The target is an acylphosphatase from Lactobacillaceae.

Target sequence: MQSINLKVTGTVQGVGFRFSTLQLARKFNLTGFVANESDGSVYIEAQGAEADLEQFATAIKHSPSPFARINQVTINQQPNQPFTNFDIR

Starting antibody Fv, with each chain numbered sequentially: VH: EVQLQESGPGLVQPSQSLSITCTVSGFSLTSFEVHWVRQSPGKGLEWLGVISLLSFGNYNAAFISRLSISKDNSKSQVFFKMNSLQTNDTAIYFCVRYDIGSREFDYWGQGTLVTVSA VL: DVLMTQTPLSLPVSLGDQASISCRSSQTLLNVFGHNRLEWYLQKPGQSPKLLIYKASNRASGVPDRFSGSGSGTDFTLKISRVEAADLGVYYCFQDLSQPDTFGGGTKLEIK

A model of the two together, with the target as the first chain:
Amino acid sequence: MQSINLKVTGTVQGVGFRFSTLQLARKFNLTGFVANESDGSVYIEAQGAEADLEQFATAIKHSPSPFARINQVTINQQPNQPFTNFDIR
Amino acid sequence: EVQLQESGPGLVQPSQSLSITCTVSGFSLTSFEVHWVRQSPGKGLEWLGVISLLSFGNYNAAFISRLSISKDNSKSQVFFKMNSLQTNDTAIYFCVRYDIGSREFDYWGQGTLVTVSA
Amino acid sequence: DVLMTQTPLSLPVSLGDQASISCRSSQTLLNVFGHNRLEWYLQKPGQSPKLLIYKASNRASGVPDRFSGSGSGTDFTLKISRVEAADLGVYYCFQDLSQPDTFGGGTKLEIK
């Protein structure tokens, strides 16, 4: 059980990106959330098995919505959180 | 048996569009990504883009203005279209299965040669 | 884009020799989990590339143990302990940590 956060910059808000993130998190059995940030970025916290988290991070980089453009994905480890599902916030 | 097979035009004139169909068998496009890679004498292997599990295309920035990738899961086909070809786009074009579990290109098509010549 | 620089471009050998191929990346290939996102592919004449090594040092299924990968961060090496005729072709390093995914320029392993 590990937990990571991702900060995704670029043209990533208002383009279906959070919905895509939710679909991927469910596919890889992850808990956490995805949120728009005031600086225009998308912030993600995801928690689960390391292999699932690696696949999720890869899929995030590969699966932008048709109108999204990702400039940078910054990933950090974090302490485990009491997540029970994966939400859009 | 896993197979990918590219079908393309062979010869394209400058400024025209390229369309390649990748027909896959032995796996479902809902379970694996398909990526596109080309190989040219001048630039070697270049990653062009991917059609994701969610059916969205994601492209190398160098090609994003002229490349689109789509798929039809029920037909087991991936469609590659690139506009405004020039002679330096002459290459062998591959469709490649990506196993997101192992995070590697595990099965490659045979490739289709596309020559761009006036 | 991450630049992948391979040396040498051509490596002539006799059968039975050891061969060593270098790949350097313009940025670290370590991910947050400590895995190097570096792969080696072999393309034999007339064939598509095939995976040899993943995560810098792990042999893909069916790859003989005379192939070994090493290195971390930005400097990586592929070694072949005793070259066989089946090993001839072009070797490519590849990274998938940062998009766009990028390949090295290739190293042709050929008979002297």
């Amino acid at each position: 059980m590990q937990s990571i956060n991702l900060k995704v910059t670029g043209t990533v808000q208002g383009v279906g990106f959070r919905f895509s993130t939710l679909q991927l998190a469910r596919k890889f059995n992850l808990t956490g959330f995805v949120a728009n940030e005031s600086d225009g970025s998308v912030y993600i916290e995801a928690q689960g098995a390391e292999a699932d988290l690696e696949q999720f991070a890869t899929a995030i980089k590969h699966s932008p919505s048709p109108f999204a453009r990702i400039n940078q994905v910054t990933i950090n480890q974090q302490p485990n959180q009491p997540f029970t599902n994966f939400d859009i916030r | 048996e896993v197979q990918l097979q590219e079908s393309g035009p062979g010869l394209v004139q400058p400024s025209q569009s390229l369309s390649i169909t990748c027909t896959v068998s032995g796996f479902s496009l809902t379970s694996f990504e398909v990526h596109w890679v080309r190989q040219s004498p001048g630039k070697g292997l270049e990653w062009l883009g991917v059609i994701s599990l969610l059916s969205f295309g994601n492209y190398n920035a160098a090609f994003i203005s002229r490349l689109s990738i789509s798929k039809d899961n029920s037909k087991s086909q991936v469609f590659f279209k690139m506009n405004s070809l020039q002679t330096n786009d002459t290459a062998i074009y591959f469709c490649v299965r990506y196993d997101i579990g192992s995070r590697e290109f595990d099965y490659w098509g045979q490739g289709t040669l596309v020559t761009v010549s006036a | 884009d991450v630049l992948m620089t391979q040396t040498p471009l051509s490596l002539p050998v006799s059968l039975g020799d050891q061969a060593s191929i270098s790949c350097r990346s313009s940025q670290t290939l370590l991910n947050v989990f400590g895995h190097n996102r570096l792969e080696w592919y072999l393309q034999k004449p007339g064939q598509s590339p095939k995976l040899l090594i993943y995560k810098a040092s792990n042999r893909a299924s069916g790859v003989p143990d005379r192939f070994s990968g090493s290195g971390s961060g930005t400097d990586f090496t592929l070694k072949i302990s005793r070259v066989e005729a089946a090993d001839l072709g072009v070797y490519y390093c590849f990274q998938d940590l940062s998009q766009p995914d990028t390949f090295g320029g290739g190293t042709k392993l050929e008979i002297k």

All structures and binding effects described here are model predictions, and experiments might show something different.

The first candidate pairs heavy Y98F with heavy G101A, and predicted binding is unchanged. Both positions lie in CDR-H3. Phenylalanine rests against target T58 and H62 as tyrosine does, which suggests that the hydroxyl contributes little. Alanine, like glycine, only grazes target Q55. The starting design remains the baseline.

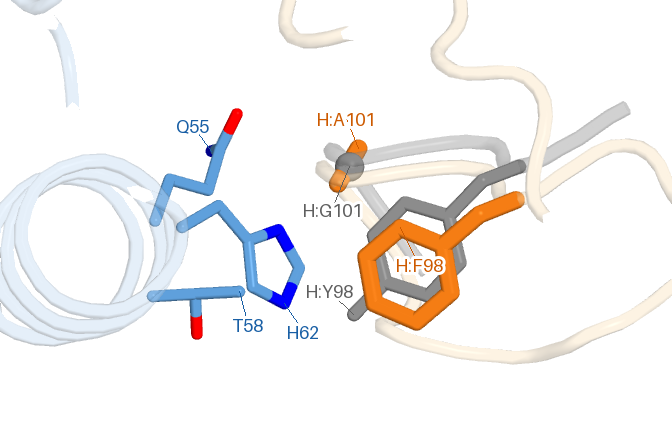
Heavy Y98F and G101A are shown near target Q55, T58 and H62, with old side chains in gray, new ones in orange and target residues in blue. In every panel, a dashed line is a polar contact in that particular model; the discussion ignores those that don't recur across predictions.

Combining heavy S55G with heavy Y98F is predicted to be harmless. Heavy position 55, in CDR-H2, makes no lasting contact as either serine or glycine, and the phenylalanine again keeps the ring's contacts with target T58 and H62. Neither mutation is retained.

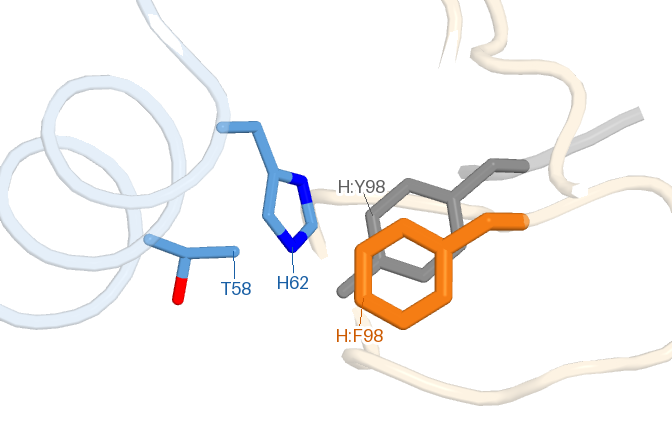
Heavy Y98F is shown with target T58 and H62.

With heavy E33Y, S52T and N58L and light F33Y, predicted affinity decreases sharply. No reliable binding arrangement emerges, so only the old contacts offer clues. In the baseline, heavy E33 hydrogen-bonds to target H62, heavy N58 bonds to the target K61 backbone, and heavy S52 brushes target H62 and S63. Light F33 lies against target Q2, I4, E50, L53 and E54. Disturbing both the polar bonds and this partly hydrophobic patch may be too much, but no single mutation can be blamed.

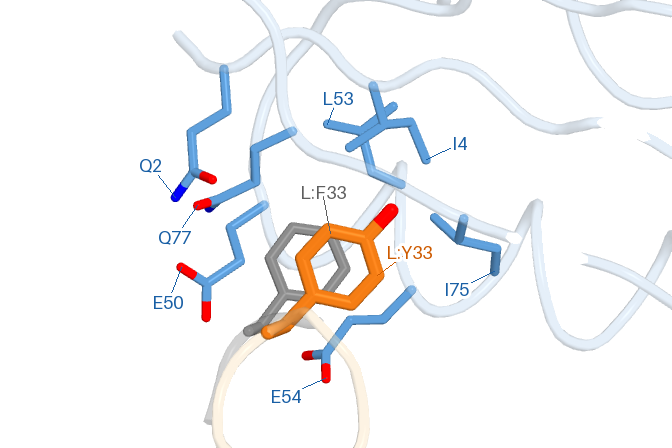
Light F33Y, overlaid on the baseline pose, is shown with target Q2, I4, E50, L53 and E54.

Heavy E33D, I100L, G101A and R103Q together leave predicted binding unchanged. The shorter aspartate hardly reaches target H62. Leucine keeps isoleucine's contacts with target T58 and A59 but gives up F28 and Q55, while alanine still skims Q55. Glutamine exchanges arginine's salt bridge with target E54 for a hydrogen bond to T58. Either these contacts are individually dispensable or gains and losses cancel, and the baseline stands.

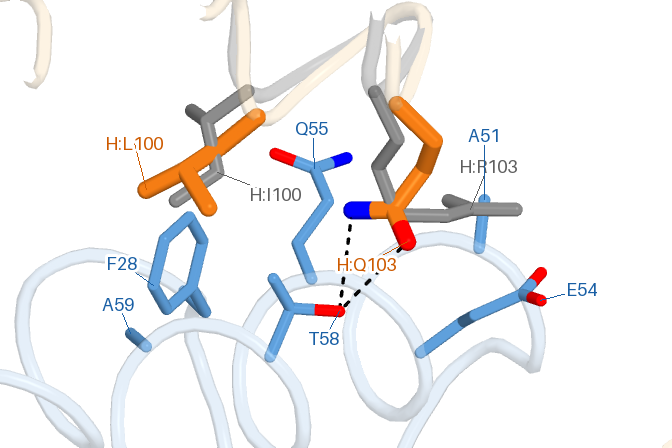
Heavy I100L and R103Q are shown with target F28, E54, Q55, T58 and A59.

The set of heavy L54F, N58P and Y98H with light N31H is predicted to be very harmful. Heavy L54 fits along a target helix at S20, Q23 and L24, whereas the bulkier phenylalanine keeps only L24. Proline cannot donate asparagine's hydrogen bond to the target K61 backbone, and heavy H98 scarcely meets target H62. In CDR-L1, light H31 loses the bond to target E54, and the heavy R103 salt bridge to that residue also disappears. The damage is probably spread over several sites.

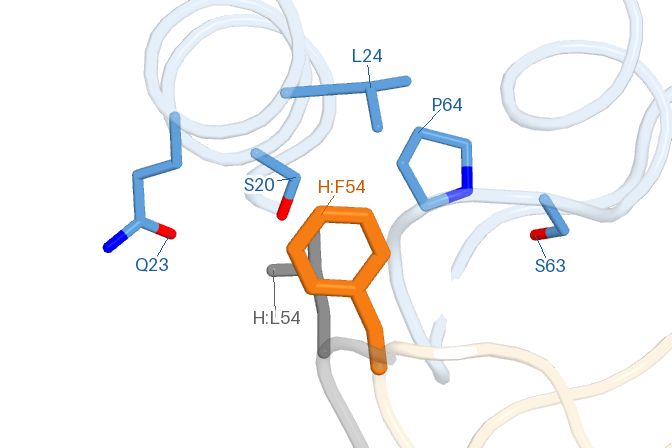
Heavy L54F is shown with target S20, Q23 and L24.

For heavy E33S, N58H and Y98T with light Q99N, predicted binding is greatly reduced. The small serine and threonine no longer reach target H62. Heavy H58 stays against it but lacks the bond to the target K61 backbone, and light N99 draws back from K61. Target E54 forms salt bridges with light R37 and K55 in place of heavy R103. These new charge pairs apparently cannot compensate for the thinner contact around target H62.

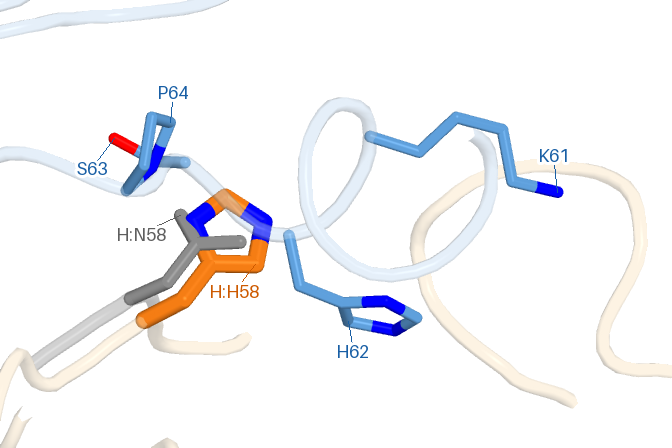
Heavy N58H is shown with target K61, H62, S63 and P64.

Heavy G57A with heavy I100L makes no appreciable difference to predicted affinity. Heavy position 57 stays clear of the target with or without a methyl group. Leucine again holds target T58 and A59 while releasing F28 and Q55, so those outer contacts seem expendable. The baseline is still the starting design.

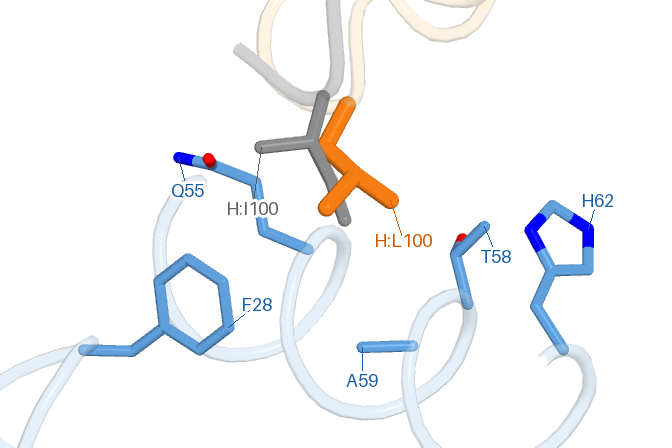
Heavy I100L is shown with target F28, Q55, T58 and A59.

When heavy S52D accompanies light N31S, predicted affinity decreases steeply, and the complex cannot be placed with confidence. Heavy S52 sits at the edge of target H62 and S63, where a carboxylate might be hard to accommodate. Serine at light position 31 may be too short to reproduce asparagine's hydrogen bond to target E54. Either change, or both, could be responsible.

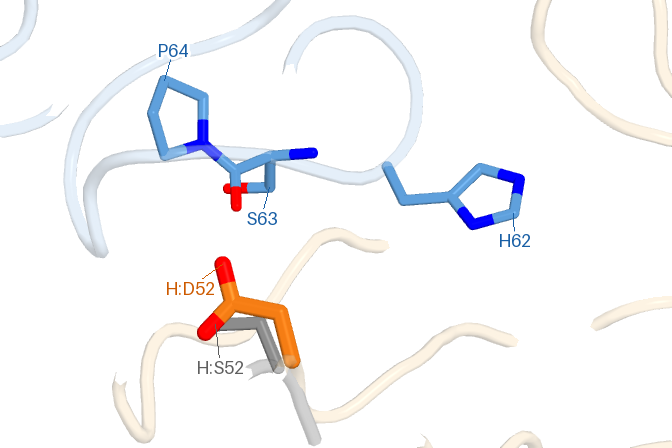
Heavy S52D is shown with target H62, S63 and P64.

The next candidate carries heavy F56G and R103Q, and predicted binding is greatly improved. The phenylalanine in CDR-H2 lies against the target loop at P64, S65 and P66, which glycine only brushes. With the ring gone, however, heavy G57 forms a backbone-to-backbone hydrogen bond with target S63, and heavy N58 moves its bond from the target K61 backbone to that of I70. Heavy Q103 replaces the salt bridge with hydrogen bonds to target T58 and the E54 backbone.

A plausible reading is that glycine lets the two loops settle together, although the paired mutations cannot be credited separately. Both are carried forward in a new baseline.

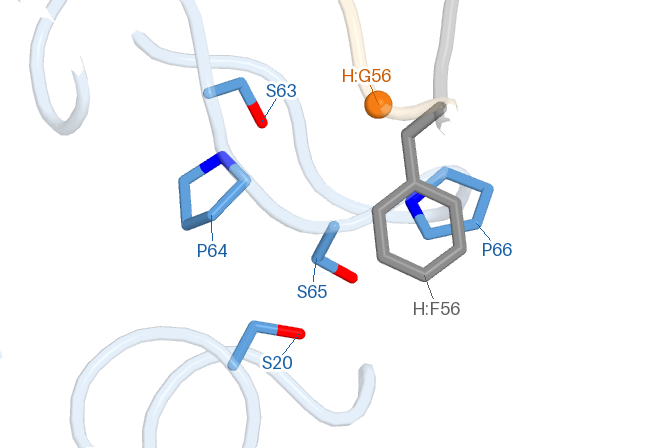
Heavy F56G is shown with target S63, P64, S65 and P66.

Predicted affinity increases with heavy G57A, I100L and E104I plus light Q99V. Heavy A57 gives up the backbone bond to target S63, while heavy N58 returns to target K61 and H62 and heavy L54 regains target S20. Leucine concentrates on target T58 and A59, and light V99 touches target K61 more lightly than glutamine does. Heavy position 104 has no persistent contact either way. Removing its negative charge might help near an acidic target surface, but the contacts do not clearly explain the gain. All four mutations enter the baseline.

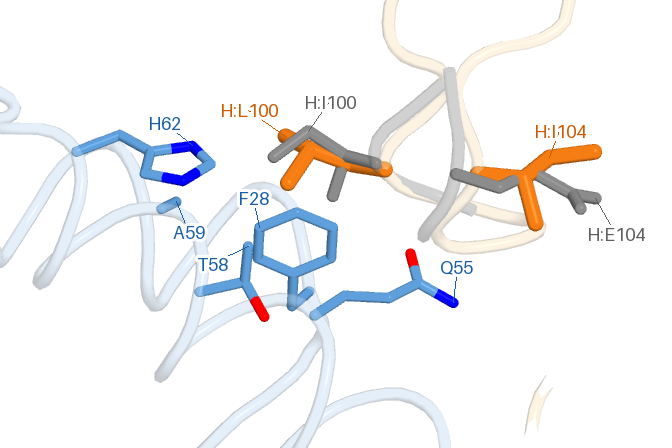
Heavy I100L and E104I are shown with target F28, Q55, T58, A59 and H62.

Heavy N58Y, L100I and G101Y with light V32E are predicted to be harmful. Heavy Y101 adds hydrogen bonds to target K27 and Q55, isoleucine recovers target F28, and light E32 preserves valine's contacts with target I75 and Q77. Heavy Y58, however, leaves target K61 and H62 for I70, and light L97 loses its backbone bond to K61. The added contacts seem not to repay these losses, and a new carboxylate beside hydrophobic target I75 may also be costly.

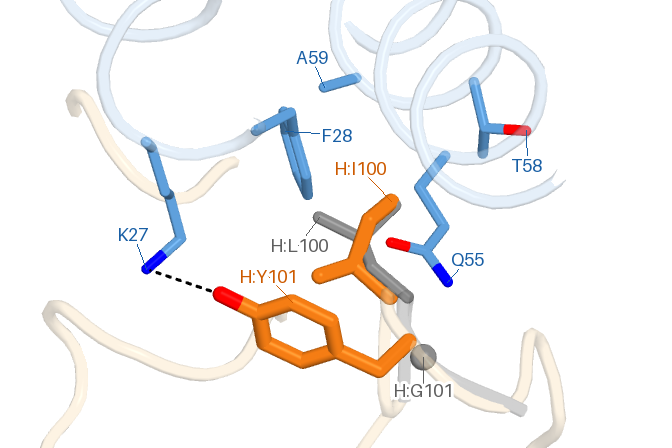
Heavy L100I and G101Y are shown with target K27, F28, Q55, T58 and A59.

After heavy Y98F and light R37N, predicted binding is unchanged. Phenylalanine keeps target T58 but loses H62, while heavy L100 picks up target Q55. Light R37 is only marginally in contact with target E54, so little appears to be lost when asparagine falls short of it. The baseline is kept.

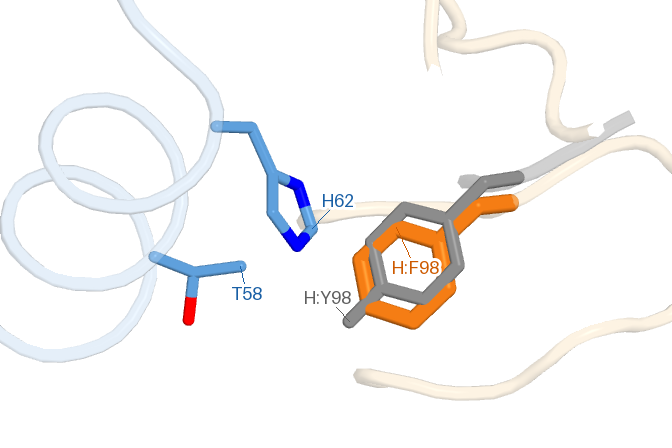
Heavy Y98F is shown with target T58 and H62.

Predicted binding is reduced by heavy S55G, G56F and G101A together with light H35K. The restored phenylalanine again covers target P64, S65 and P66, while the other heavy mutations affect only glancing contacts. Light K35 forms a salt bridge with target E50 in place of histidine's hydrogen bond to E54, and light N31 loses its E54 bond too. Both renewed bulk in CDR-H2 and weaker bonding to target E54 could contribute.

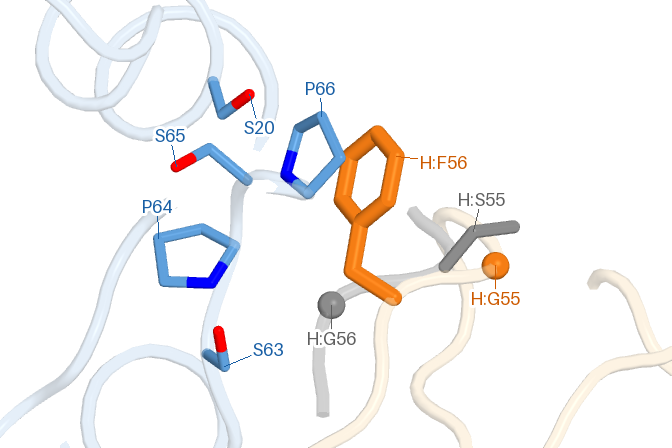
Heavy G56F and S55G are shown with target S63, P64, S65 and P66.

With heavy G56Y and G101I, predicted affinity decreases. Tyrosine lies along target P64, S65 and P66, and isoleucine makes firmer contact with target Q55 than glycine does, including a backbone hydrogen bond. Heavy S52, which in the baseline bonds to the target S63 backbone, shifts to that residue's side chain. The extra contact may come at the expense of how CDR-H2 seats against the target loop.

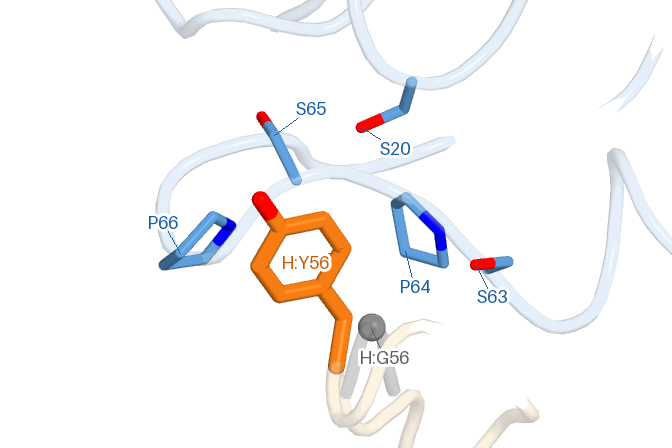
Heavy G56Y is shown with target S63, P64, S65 and P66.

Pairing heavy G56N with light N31T is predicted to be strongly harmful. The new asparagine bonds to the target P64 backbone, but heavy S52 loses the target S63 backbone and heavy L54 slips off target S20 and Q23. Light T31 makes no lasting contact, forfeiting the bond to target E54. Even a modest side chain at heavy position 56 may displace its neighbors, though the light-chain loss could matter as much.

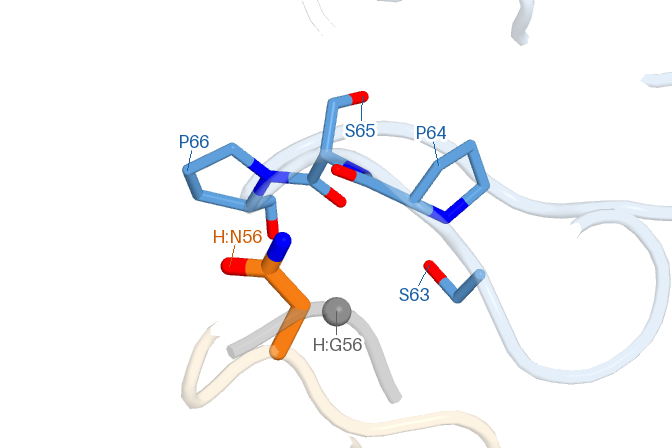
Heavy G56N is shown with target S63, P64, S65 and P66.

Heavy Y98S and light H35N prove harmless in the prediction. Serine abandons the ring's contacts with target T58 and H62, and heavy S52 and Q103 lose hydrogen bonds. Heavy L100 spreads onto target F28 and Q55 and bonds through its backbone to T58, perhaps compensating. Light N35 preserves the hydrogen bond to target E54, suggesting that either neutral donor can serve there. The baseline does not change.

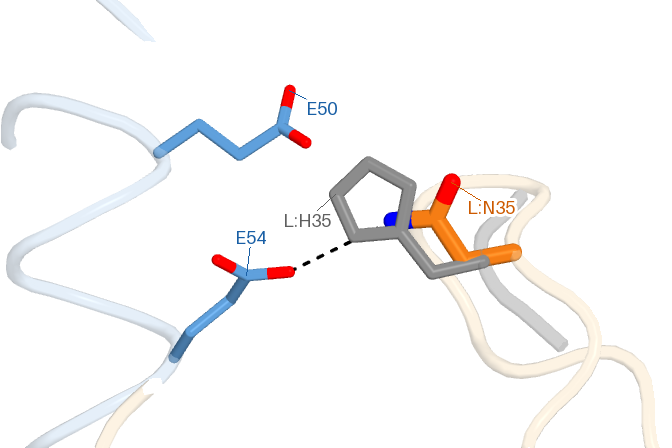
Light H35N is shown with target E50 and E54.

For heavy E33F, S52R and G56N with light F33A, predicted binding is severely reduced, and no dependable pose is found. Phenylalanine cannot make heavy E33's hydrogen bond to target H62, and arginine and asparagine add bulk beside the target loop around S63. Alanine removes the light-chain ring that covers target I4, E50, L53 and E54. Any of these changes could undermine the interface.

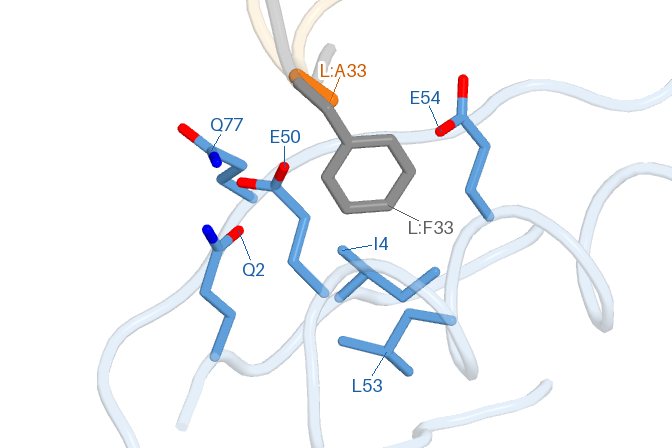
Light F33A, overlaid on the baseline pose, is shown with target I4, E50, L53 and E54.

Heavy S55G with heavy G56Y decreases predicted affinity. Glycine loses only a faint contact with target P66, while tyrosine once more rests on target P64, S65 and P66. Since heavy S55G was tolerated earlier, albeit on the starting design, the ring is the likelier cause. Every candidate that puts a side chain back at heavy position 56 fares worse, which suggests that flexibility or clearance matters more there than direct contact.

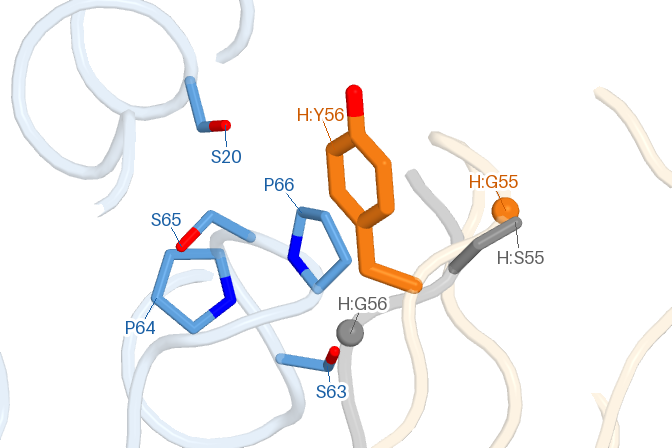
Heavy G56Y and S55G are shown with target S63, P64, S65 and P66.

The best design is therefore the baseline carrying heavy F56G, G57A, I100L, R103Q and E104I and light Q99V. Its predicted binding is much improved over the start, and its interface is modelled with confidence.

Final sequence: VH: EVQLQESGPGLVQPSQSLSITCTVSGFSLTSFEVHWVRQSPGKGLEWLGVISLLSGANYNAAFISRLSISKDNSKSQVFFKMNSLQTNDTAIYFCVRYDLGSQIFDYWGQGTLVTVSA VL: DVLMTQTPLSLPVSLGDQASISCRSSQTLLNVFGHNRLEWYLQKPGQSPKLLIYKASNRASGVPDRFSGSGSGTDFTLKISRVEAADLGVYYCFQDLSVPDTFGGGTKLEIK

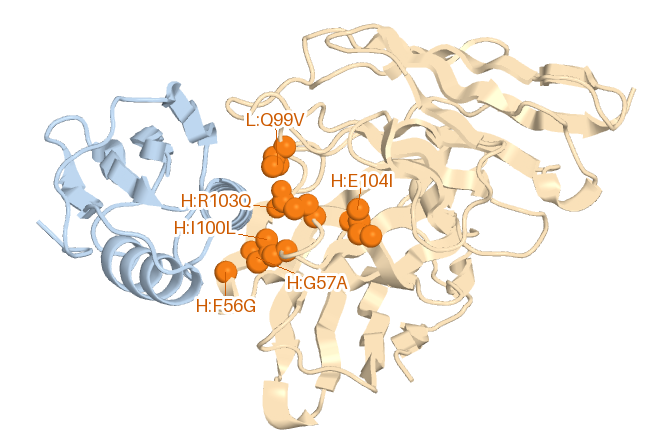
The whole final complex is shown with the target in pale blue, the binder in pale orange and side chains that differ from the start as orange spheres.

The predictions favor a binder that grips the target helix from E54 to H62 with well-placed polar groups. Heavy E33 bonds to target H62, heavy N58 and S52 to the target K61 and S63 backbones, and the light D96 and L97 backbones to target K61. Target E54 is served by neutral donors, asparagine at light position 31 and histidine or asparagine at light position 35. Glutamine suffices at heavy position 103, with no need for a salt bridge.

Hydrophobic side chains complete the modelled interface: light F33 against target I4 and L53, light V32 against I75, heavy L54 against L24, and leucine or isoleucine at heavy position 100 against T58 and A59. Heavy position 98 is more forgiving, accepting phenylalanine or serine.

Beside target P64 to P66, the predictions favor glycine at heavy position 56 and disfavor an aromatic ring or asparagine. They also argue against replacing heavy S52, heavy N58, light N31 or light F33, and against anything but an acidic residue at heavy position 33, although these positions were changed only in combination with others.